# Substitutions in a minibinder against a DUF4143 domain-containing protein

The target is a DUF4143 domain-containing protein from Pseudomonadota.

Target sequence: MSNRAPWHANIAKRLVKSPRIYVRDTGILHALLGLTTLDDVLGHPASGASWKGLVIETAHAVMPAGTQAQFYRSGAGAEVDLVLTLPGDAVWAIEVKRNLAPKVERGFHSACEDLQPARRIVVYPGDEAFPLPNGIEVMSLHQFGQELLALHP

Starting binder sequence: SSAEEERDRTNEKLLNAIIRFFERRRRELRNMKEDSEERRERIRDITRLLRSLEAALREVQRRLREAQQ

Structure prediction before any mutation:
């Protein structure tokens, strides 16, 4: 009677709820990513559309009032695609990557030393969140938008 | 209301923002003086993407209406 914890209703309820979230949002994630068509639009310079542009304009549309949005670049090669200064002065540094296996380069690390941001975020076109070294959070555009909307009072 | 309703309200706002981005880009392409097959193809691609996004938005809005009845 001791080789295994018995099935417990509380444990089962937690497990069921987690999988349901993924299943219910799958259709919206696929529409947002629009895999083949989005790649065609965002891959062509003449369209005036870019993945970075989409992420930045989405952030402007959903960030809390009073947020300042800037980019950062120094002559020493430090750079960040998007720097948000939120009401209350917290700073988020956001890098935008097109690759599904994003790599963060030295320029972003150098910029974060200068900026000392509260959060270091990579927005990429995939659909899963995962960490990278140095406290960097990789997330989808959908998750990034939700993070900004959650800041509204 | 439920956590599902809050998620749907969040998704509605996000879908609207993304739709507006691509509508603006399509308008910009339509207003370019240069006419090329590549430009026309991009307008068609954006239009197809907008149909998918608008269908997702309609589904989210339908769920929000049902949650309020």
């Amino acid at each position: 009677m001791s080789n295994r914890a018995p099935w417990h209703a509380n444990i089962a309820k937690r497990l069921v709820k987690s999988p349901r979230i993924y299943v219910r949002d799958t259709g919206i994630l696929h529409a947002l990513l629009g895999l083949t068509t989005l790649d065609d639009v965002l891959g062509h310079p003449a369209s005036g559309a870019s993945w970075k542009g989409l992420v930045i304009e989405t952030a402007h549309a959903v960030m809390p009032a009073g947020t300042q949005a800037q980019f950062y670049r120094s002559g020493a090669g430090a750079e960040v695609d998007l720097v948000l200064t939120l009401p209350g002065d917290a700073v988020w540094a956001i890098e935008v990557k097109r690759n599904l296996a994003p790599k963060v380069e030295r320029g972003f690390h150098s910029a974060c030393e200068d900026l000392q941001p509260a959060r270091r975020i990579v927005v990429y076109p995939g659909d899963e969140a995962f960490p990278l070294p140095n406290g960097i959070e990789v997330m989808s555009l959908h998750q990034f938008g939700q993070e900004l909307l959650a800041l509204h009072p | 209301s439920s956590a599902e309703e809050e998620r749907d309200r969040t998704n509605e706002k996000l879908l609207n923002a993304i739709i507006r981005f691509f509508e603006r880009r399509r308008r910009e392409l339509r207003n370019m003086k240069e006419d090329s097959e590549e430009r026309r193809e991009r307008i068609r691609d954006i239009t197809r993407l907008l149909r998918s996004l608008e269908a997702a938005l309609r589904e989210v809005q339908r769920r929000l209406r049902e949650a309020q009845q």

Every structure here is a prediction, and every statement about binding is computed from those structures rather than measured.

## The binder's first helix

The first design changes binder arginine 25 to glutamine and is predicted to be strongly deleterious. Arg25 forms a salt bridge with target Glu57, hydrogen-bonds to the backbone of Gly48 and rests against Ala49. With glutamine, the complex cannot be modelled reliably. Glutamine can still donate hydrogen bonds, so the missing charge or the shorter reach is the likely cause. The starting sequence remains the working design.

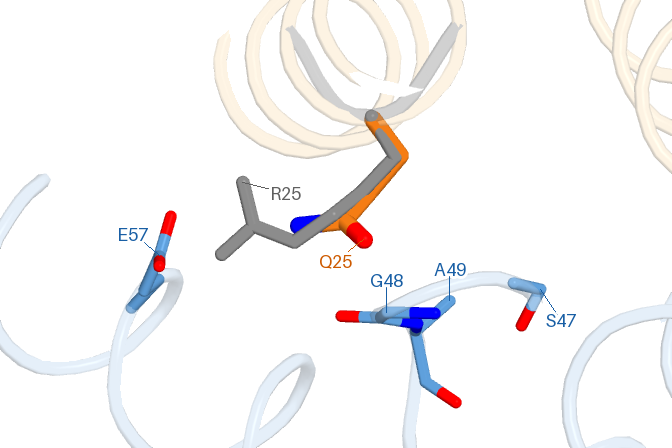
Binder arginine 25 (gray) to glutamine (orange), overlaid on the working design's pose, with target Ser47, Gly48, Ala49 and Glu57 in blue. In every panel, a dashed line is a polar contact in that particular model; the text goes by what most predictions agree on, which may be fewer bonds.

Changing binder arginine 20 to tyrosine is predicted to impair binding severely. Arg20 only grazes target Ala61, yet the variant has no dependable placement on the target. So slight a contact does not explain so large a loss.

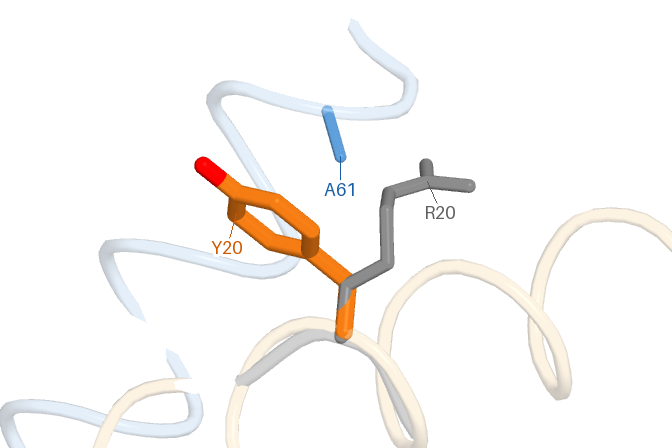
Binder arginine 20 to tyrosine, overlaid on the working design's pose near target Ala61.

With binder leucine 14 changed to alanine, predicted binding is reduced. Leu14 lies against His142 and Gly145 in a target helix. Alanine makes no lasting contact, and the binder adopts a different pose. Glycine leaves room on a helix surface, which leucine can probably fill and a lone methyl group cannot.

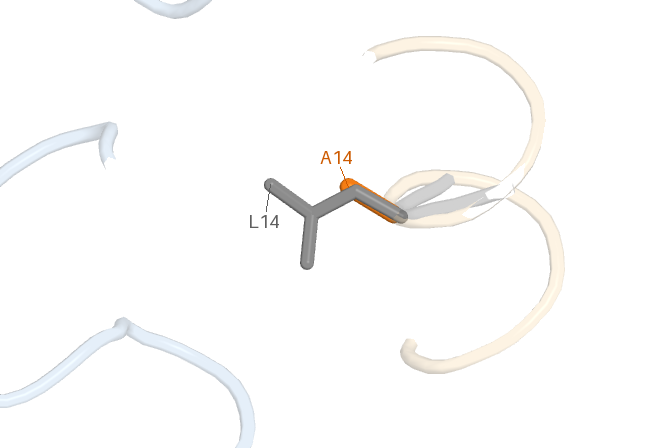
Binder leucine 14 to alanine, with the earlier binder overlaid on the new pose and no target residue near enough to draw.

## Around target Val41, His44 and Ser47

In the binder's second helix, arginine 42 to aspartate is computed to be highly unfavorable. Arg42 lies along target His44 and Ser47, whereas the aspartate design yields no trustworthy complex. The substitution shortens the side chain and reverses its charge near target Asp40, so both lost packing and repulsion may contribute.

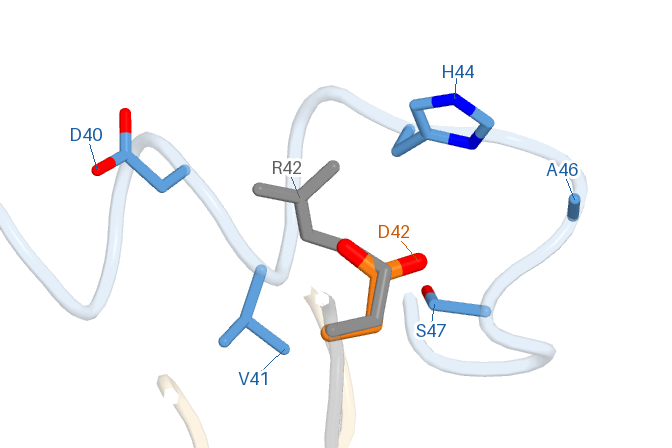
Binder arginine 42 to aspartate, overlaid on the working design's pose beside target Asp40, His44 and Ser47.

A design with binder glutamate 38 changed to histidine is far inferior by the score. Glu38 sits against His44 in a target loop, and with histidine the binder's position becomes uncertain. An acid may be a better neighbor than a second imidazole ring for this target histidine, which can carry a positive charge.

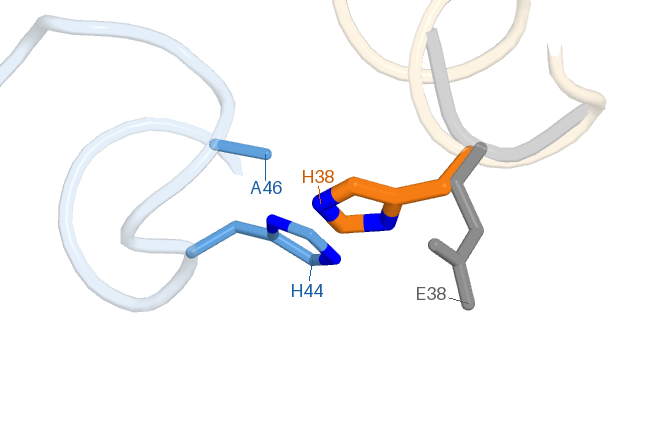
Binder glutamate 38 to histidine, overlaid on the working design's pose next to target His44 and Ala46.

Back on the first helix, binder phenylalanine 22 to leucine is predicted to be very deleterious. Phe22 nestles among target Leu38, Val41 and Leu54, and no convincing pose emerges with leucine. Both side chains are hydrophobic, which suggests that this patch needs the size or flat shape of the ring as well.

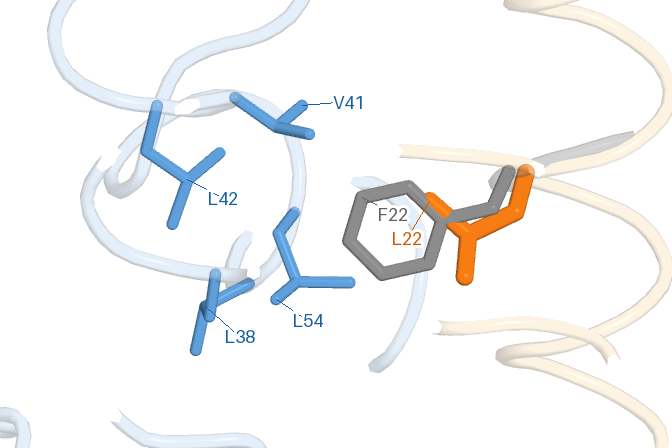
Binder phenylalanine 22 to leucine, overlaid on the working design's pose among target Leu38, Val41, Leu42 and Leu54.

Binder leucine 29 to isoleucine is predicted to impair binding. Leu29 touches target Ser47, but isoleucine holds no consistent contact, and a new one between binder Leu49 and target Leu33 does not compensate. Isoleucine branches closer to the backbone, which may put the target out of its reach. The working design is still the starting sequence.

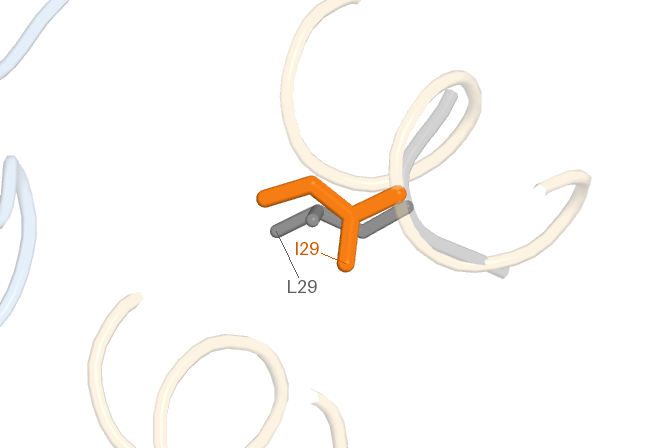
Binder leucine 29 to isoleucine, with the earlier binder overlaid on the new pose and no target residue within drawing range.

## Polar sites across the interface

When binder threonine 10 becomes arginine, predicted binding is greatly improved. Thr10, early in the first helix, contacts target Gln146 and Leu149. Arginine keeps both and extends to Ala150. Its long stem can lie along the target helix while its charged end remains available to water or polar partners, a combination that may suit this partly polar surface. This becomes the working design.

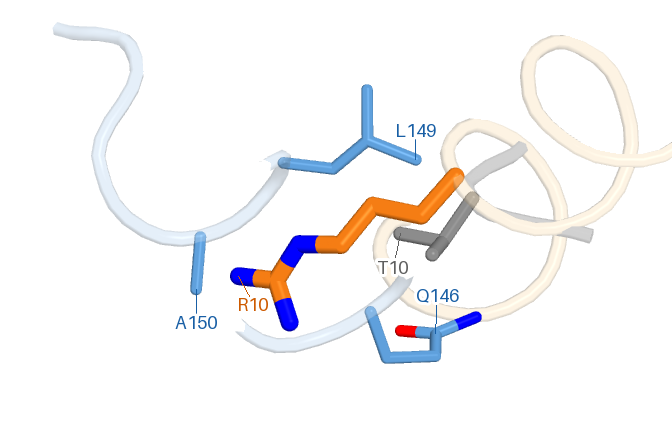
Binder threonine 10 to arginine, with target Gln146, Leu149 and Ala150.

On the second helix, binder aspartate 45 to valine is computed to be strongly unfavorable. Asp45 only brushes target Asp40 and Val41, while valine packs against both and removes a like charge near Asp40. Binder Arg25 also gains a contact with target Gly48, and binder Arg42 a hydrogen bond to the Asp40 backbone, although binder Leu15 loses target Leu32. These mostly attractive changes do not account for the result. Valine's poor fit to helical backbones is one possible cause.

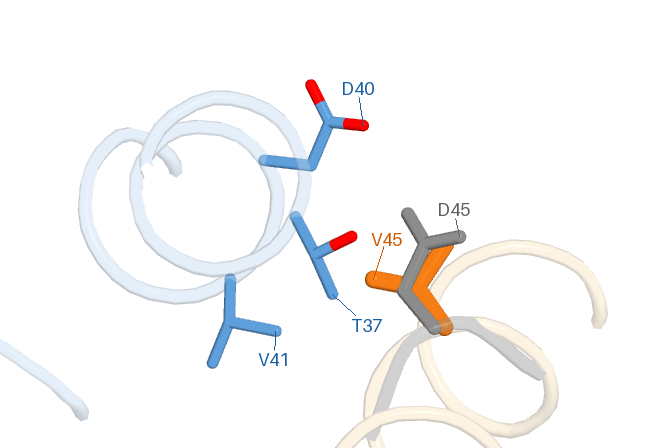
Binder aspartate 45 to valine, with target Thr37, Asp40 and Val41.

Binder arginine 7 to isoleucine is predicted to be neutral. The salt bridge from Arg7 to target Asp25 disappears, and a backbone hydrogen bond to target Gln146 appears. Elsewhere, binder Leu49 picks up target Leu35 while binder Leu15 leaves target Leu32. Either the salt bridge contributes little or the gains offset it. The working design keeps Arg7.

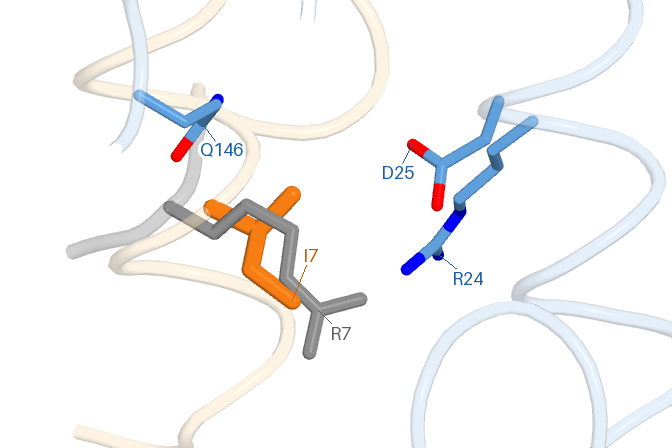
Binder arginine 7 to isoleucine, with target Arg24, Asp25 and Gln146.

For binder arginine 25 to leucine, predicted binding is sharply reduced. In the working design, Arg25 contacts target Ala49 and pairs with Glu57, and with leucine the modelled complex is unreliable. Neither a neutral polar residue nor a hydrophobic one has replaced arginine here, which points to a need for its length, its positive charge or both.

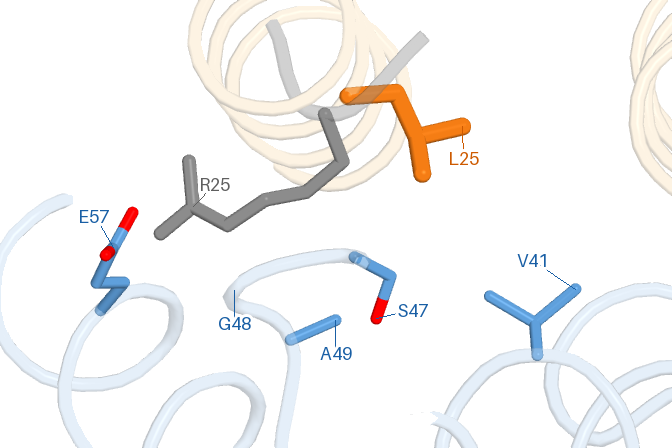
Binder arginine 25 to leucine, overlaid on the working design's pose near target Gly48, Ala49 and Glu57.

Changing binder asparagine 11 to aspartate is predicted to be beneficial. Asn11 hydrogen-bonds to target His142 and Gln146 and touches Ile28. Aspartate gives up the Ile28 contact but keeps both bonds, and binder Arg7 adds a backbone hydrogen bond to target Gln146. The two side chains are nearly the same shape, so the gain may come from a carboxylate accepting hydrogen bonds more strongly than an amide. The working design now carries Arg10 and Asp11.

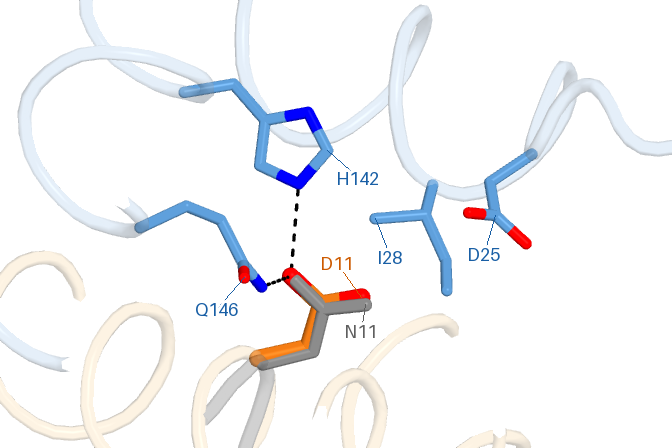
Binder asparagine 11 to aspartate, with target Asp25, Ile28, His142 and Gln146.

The design that takes binder arginine 10 to methionine is markedly inferior by the score. Methionine covers the same target residues, Gln146, Leu149 and Ala150, but lacks the hydrogen bond that Arg10 makes to Gln146 in the working design. The backbone bond from binder Arg7 to Gln146 also goes, and binder Phe21 and Arg25 both lose target Ala49. Reach alone therefore seems insufficient at position 10, and arginine's charged, hydrogen-bonding tip probably matters.

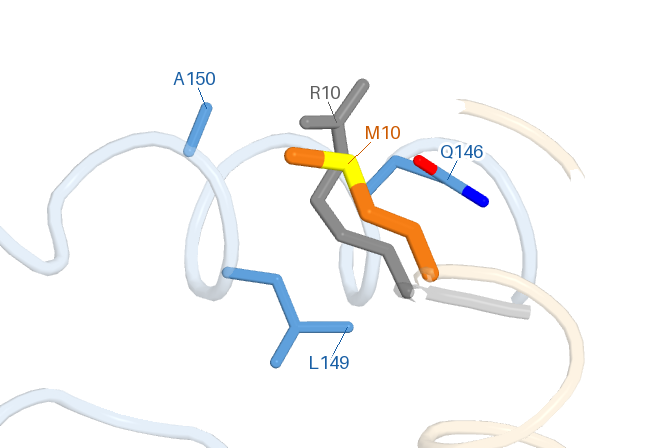
Binder arginine 10 to methionine, with target Gln146, Leu149 and Ala150.

## Target residues 49 to 62 and the flanking histidines

Binder phenylalanine 21 to asparagine is predicted to impair binding greatly. The Phe21 ring spreads across target Ala49, Gly53, Leu54 and Glu57, while the asparagine design finds no credible pose. Small target residues leave space for a broad nonpolar group, and a short amide probably cannot cover that surface.

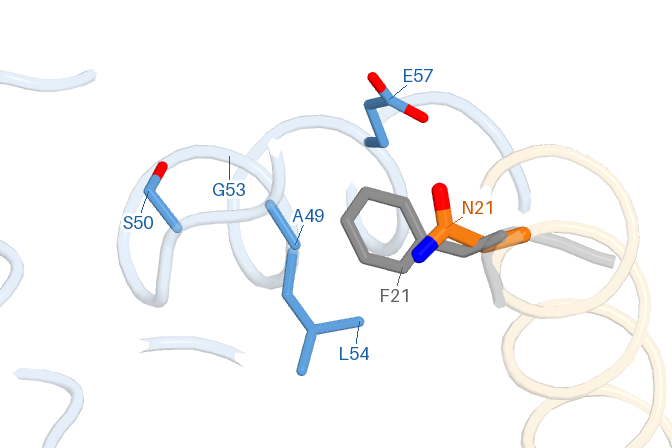
Binder phenylalanine 21 to asparagine, overlaid on the working design's pose against target Ala49, Gly53, Leu54 and Glu57.

With binder glutamate 38 changed to aspartate, predicted binding is essentially unchanged. Glu38 touches and hydrogen-bonds to target His44, whereas the shorter aspartate makes no persistent contact. The direct bond thus appears dispensable. Since histidine is poorly tolerated here, retaining a negative charge or avoiding a bulky ring may matter more. Glu38 stays in the working design.

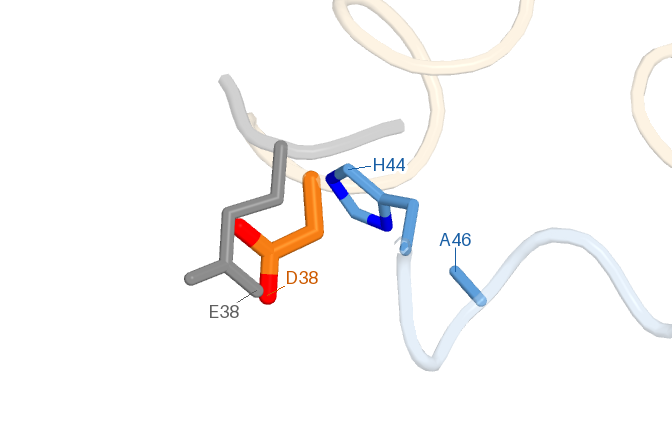
Binder glutamate 38 to aspartate, with target His44 and Ala46.

Binder aspartate 11 to alanine is computed to be very unfavorable. Alanine cannot supply the side-chain hydrogen bonds that Asp11 makes to target His142 and Gln146, and the binder is no longer placed with any certainty. Asparagine and aspartate both form these bonds, suggesting that they help anchor this end of the helix.

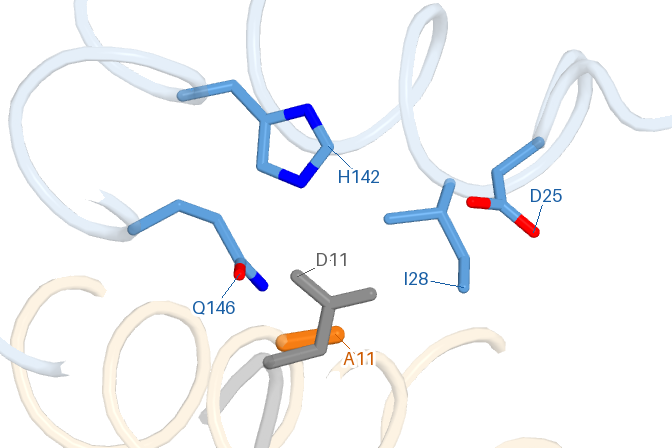
Binder aspartate 11 to alanine, overlaid on the working design's pose near target Ile28, His142 and Gln146.

Binder phenylalanine 21 to tyrosine is predicted to be severely deleterious. Tyrosine retains the ring that covers target Ala49, Gly53, Leu54 and Glu57, yet no reliable complex results. The added hydroxyl may crowd the site or be buried without a partner. Together with the asparagine result, this suggests a preference for a wholly nonpolar ring.

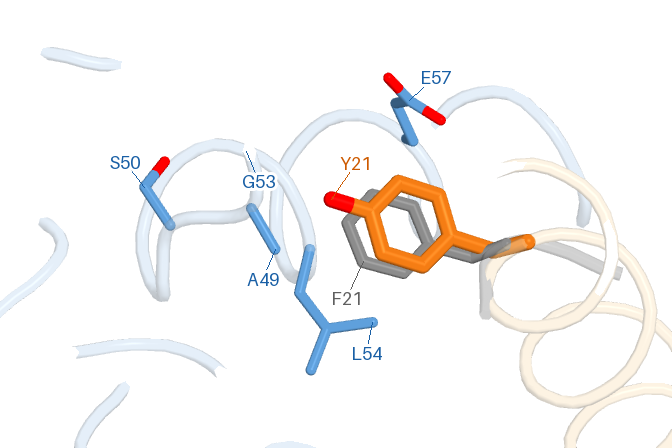
Binder phenylalanine 21 to tyrosine, overlaid on the working design's pose against target Ala49, Gly53, Leu54 and Glu57.

Changing binder alanine 17 to valine leaves the design much inferior by the score. Ala17 scarcely meets target Ala61 and Val62. Valine presses against Thr58 and Ala61, and the pose shifts. The branched side chain may act as a wedge, gaining local contact at the expense of the overall fit.

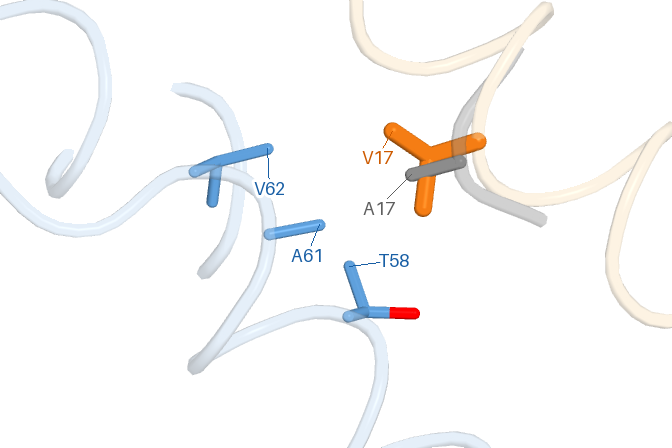
Binder alanine 17 to valine, with target Thr58, Ala61 and Val62.

## What this target wants from a binder

The best design carries two substitutions, threonine 10 to arginine and asparagine 11 to aspartate. It is far superior to the starting sequence by the score, and its interface is predicted with confidence.

Final binder sequence: SSAEEERDRRDEKLLNAIIRFFERRRRELRNMKEDSEERRERIRDITRLLRSLEAALREVQRRLREAQQ

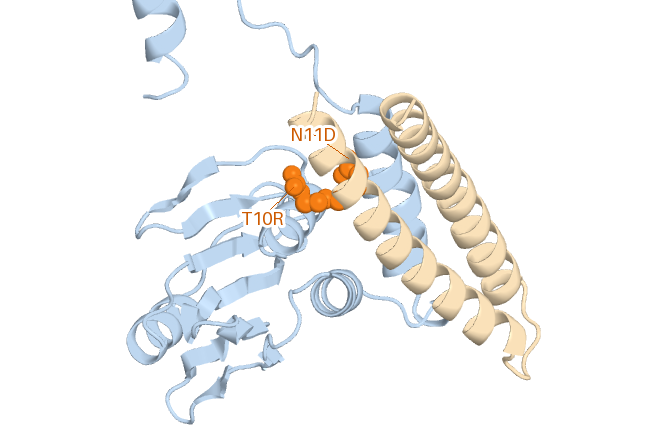
The whole final complex, with the target in pale blue, the binder in pale orange and the substituted Arg10 and Asp11 side chains as orange spheres.

The predictions favor a first helix with polar anchors against the target helix bearing His142 and Gln146. Binder position 10 prefers a long, hydrogen-bonding arginine, and position 11 a hydrogen-bond acceptor, with aspartate ahead of asparagine. Beside them, binder Leu14 covers target His142 and Gly145.

Further along, the predictions favor phenylalanine at binder position 21, over target Ala49, Gly53 and Leu54, and at position 22, against target Leu38, Val41 and Leu54. They also favor binder Arg25, although in the final model it rests on target Gly48 and Ala49 without the earlier salt bridge to Glu57. On the second helix, they favor binder Arg42 beside target Asp40, His44 and Ser47, and an acid of either length at position 38. Binder position 7 accepts isoleucine as well as arginine.

The predictions argue against shrinking binder Leu14 or Phe22, making position 21 polar, and removing the polar groups at positions 10, 11 and 25 or the positive charge at 42. They also disfavor tyrosine at 20, histidine at 38 and the β-branched residues tried at 17, 29 and 45, even where those add contact with the target.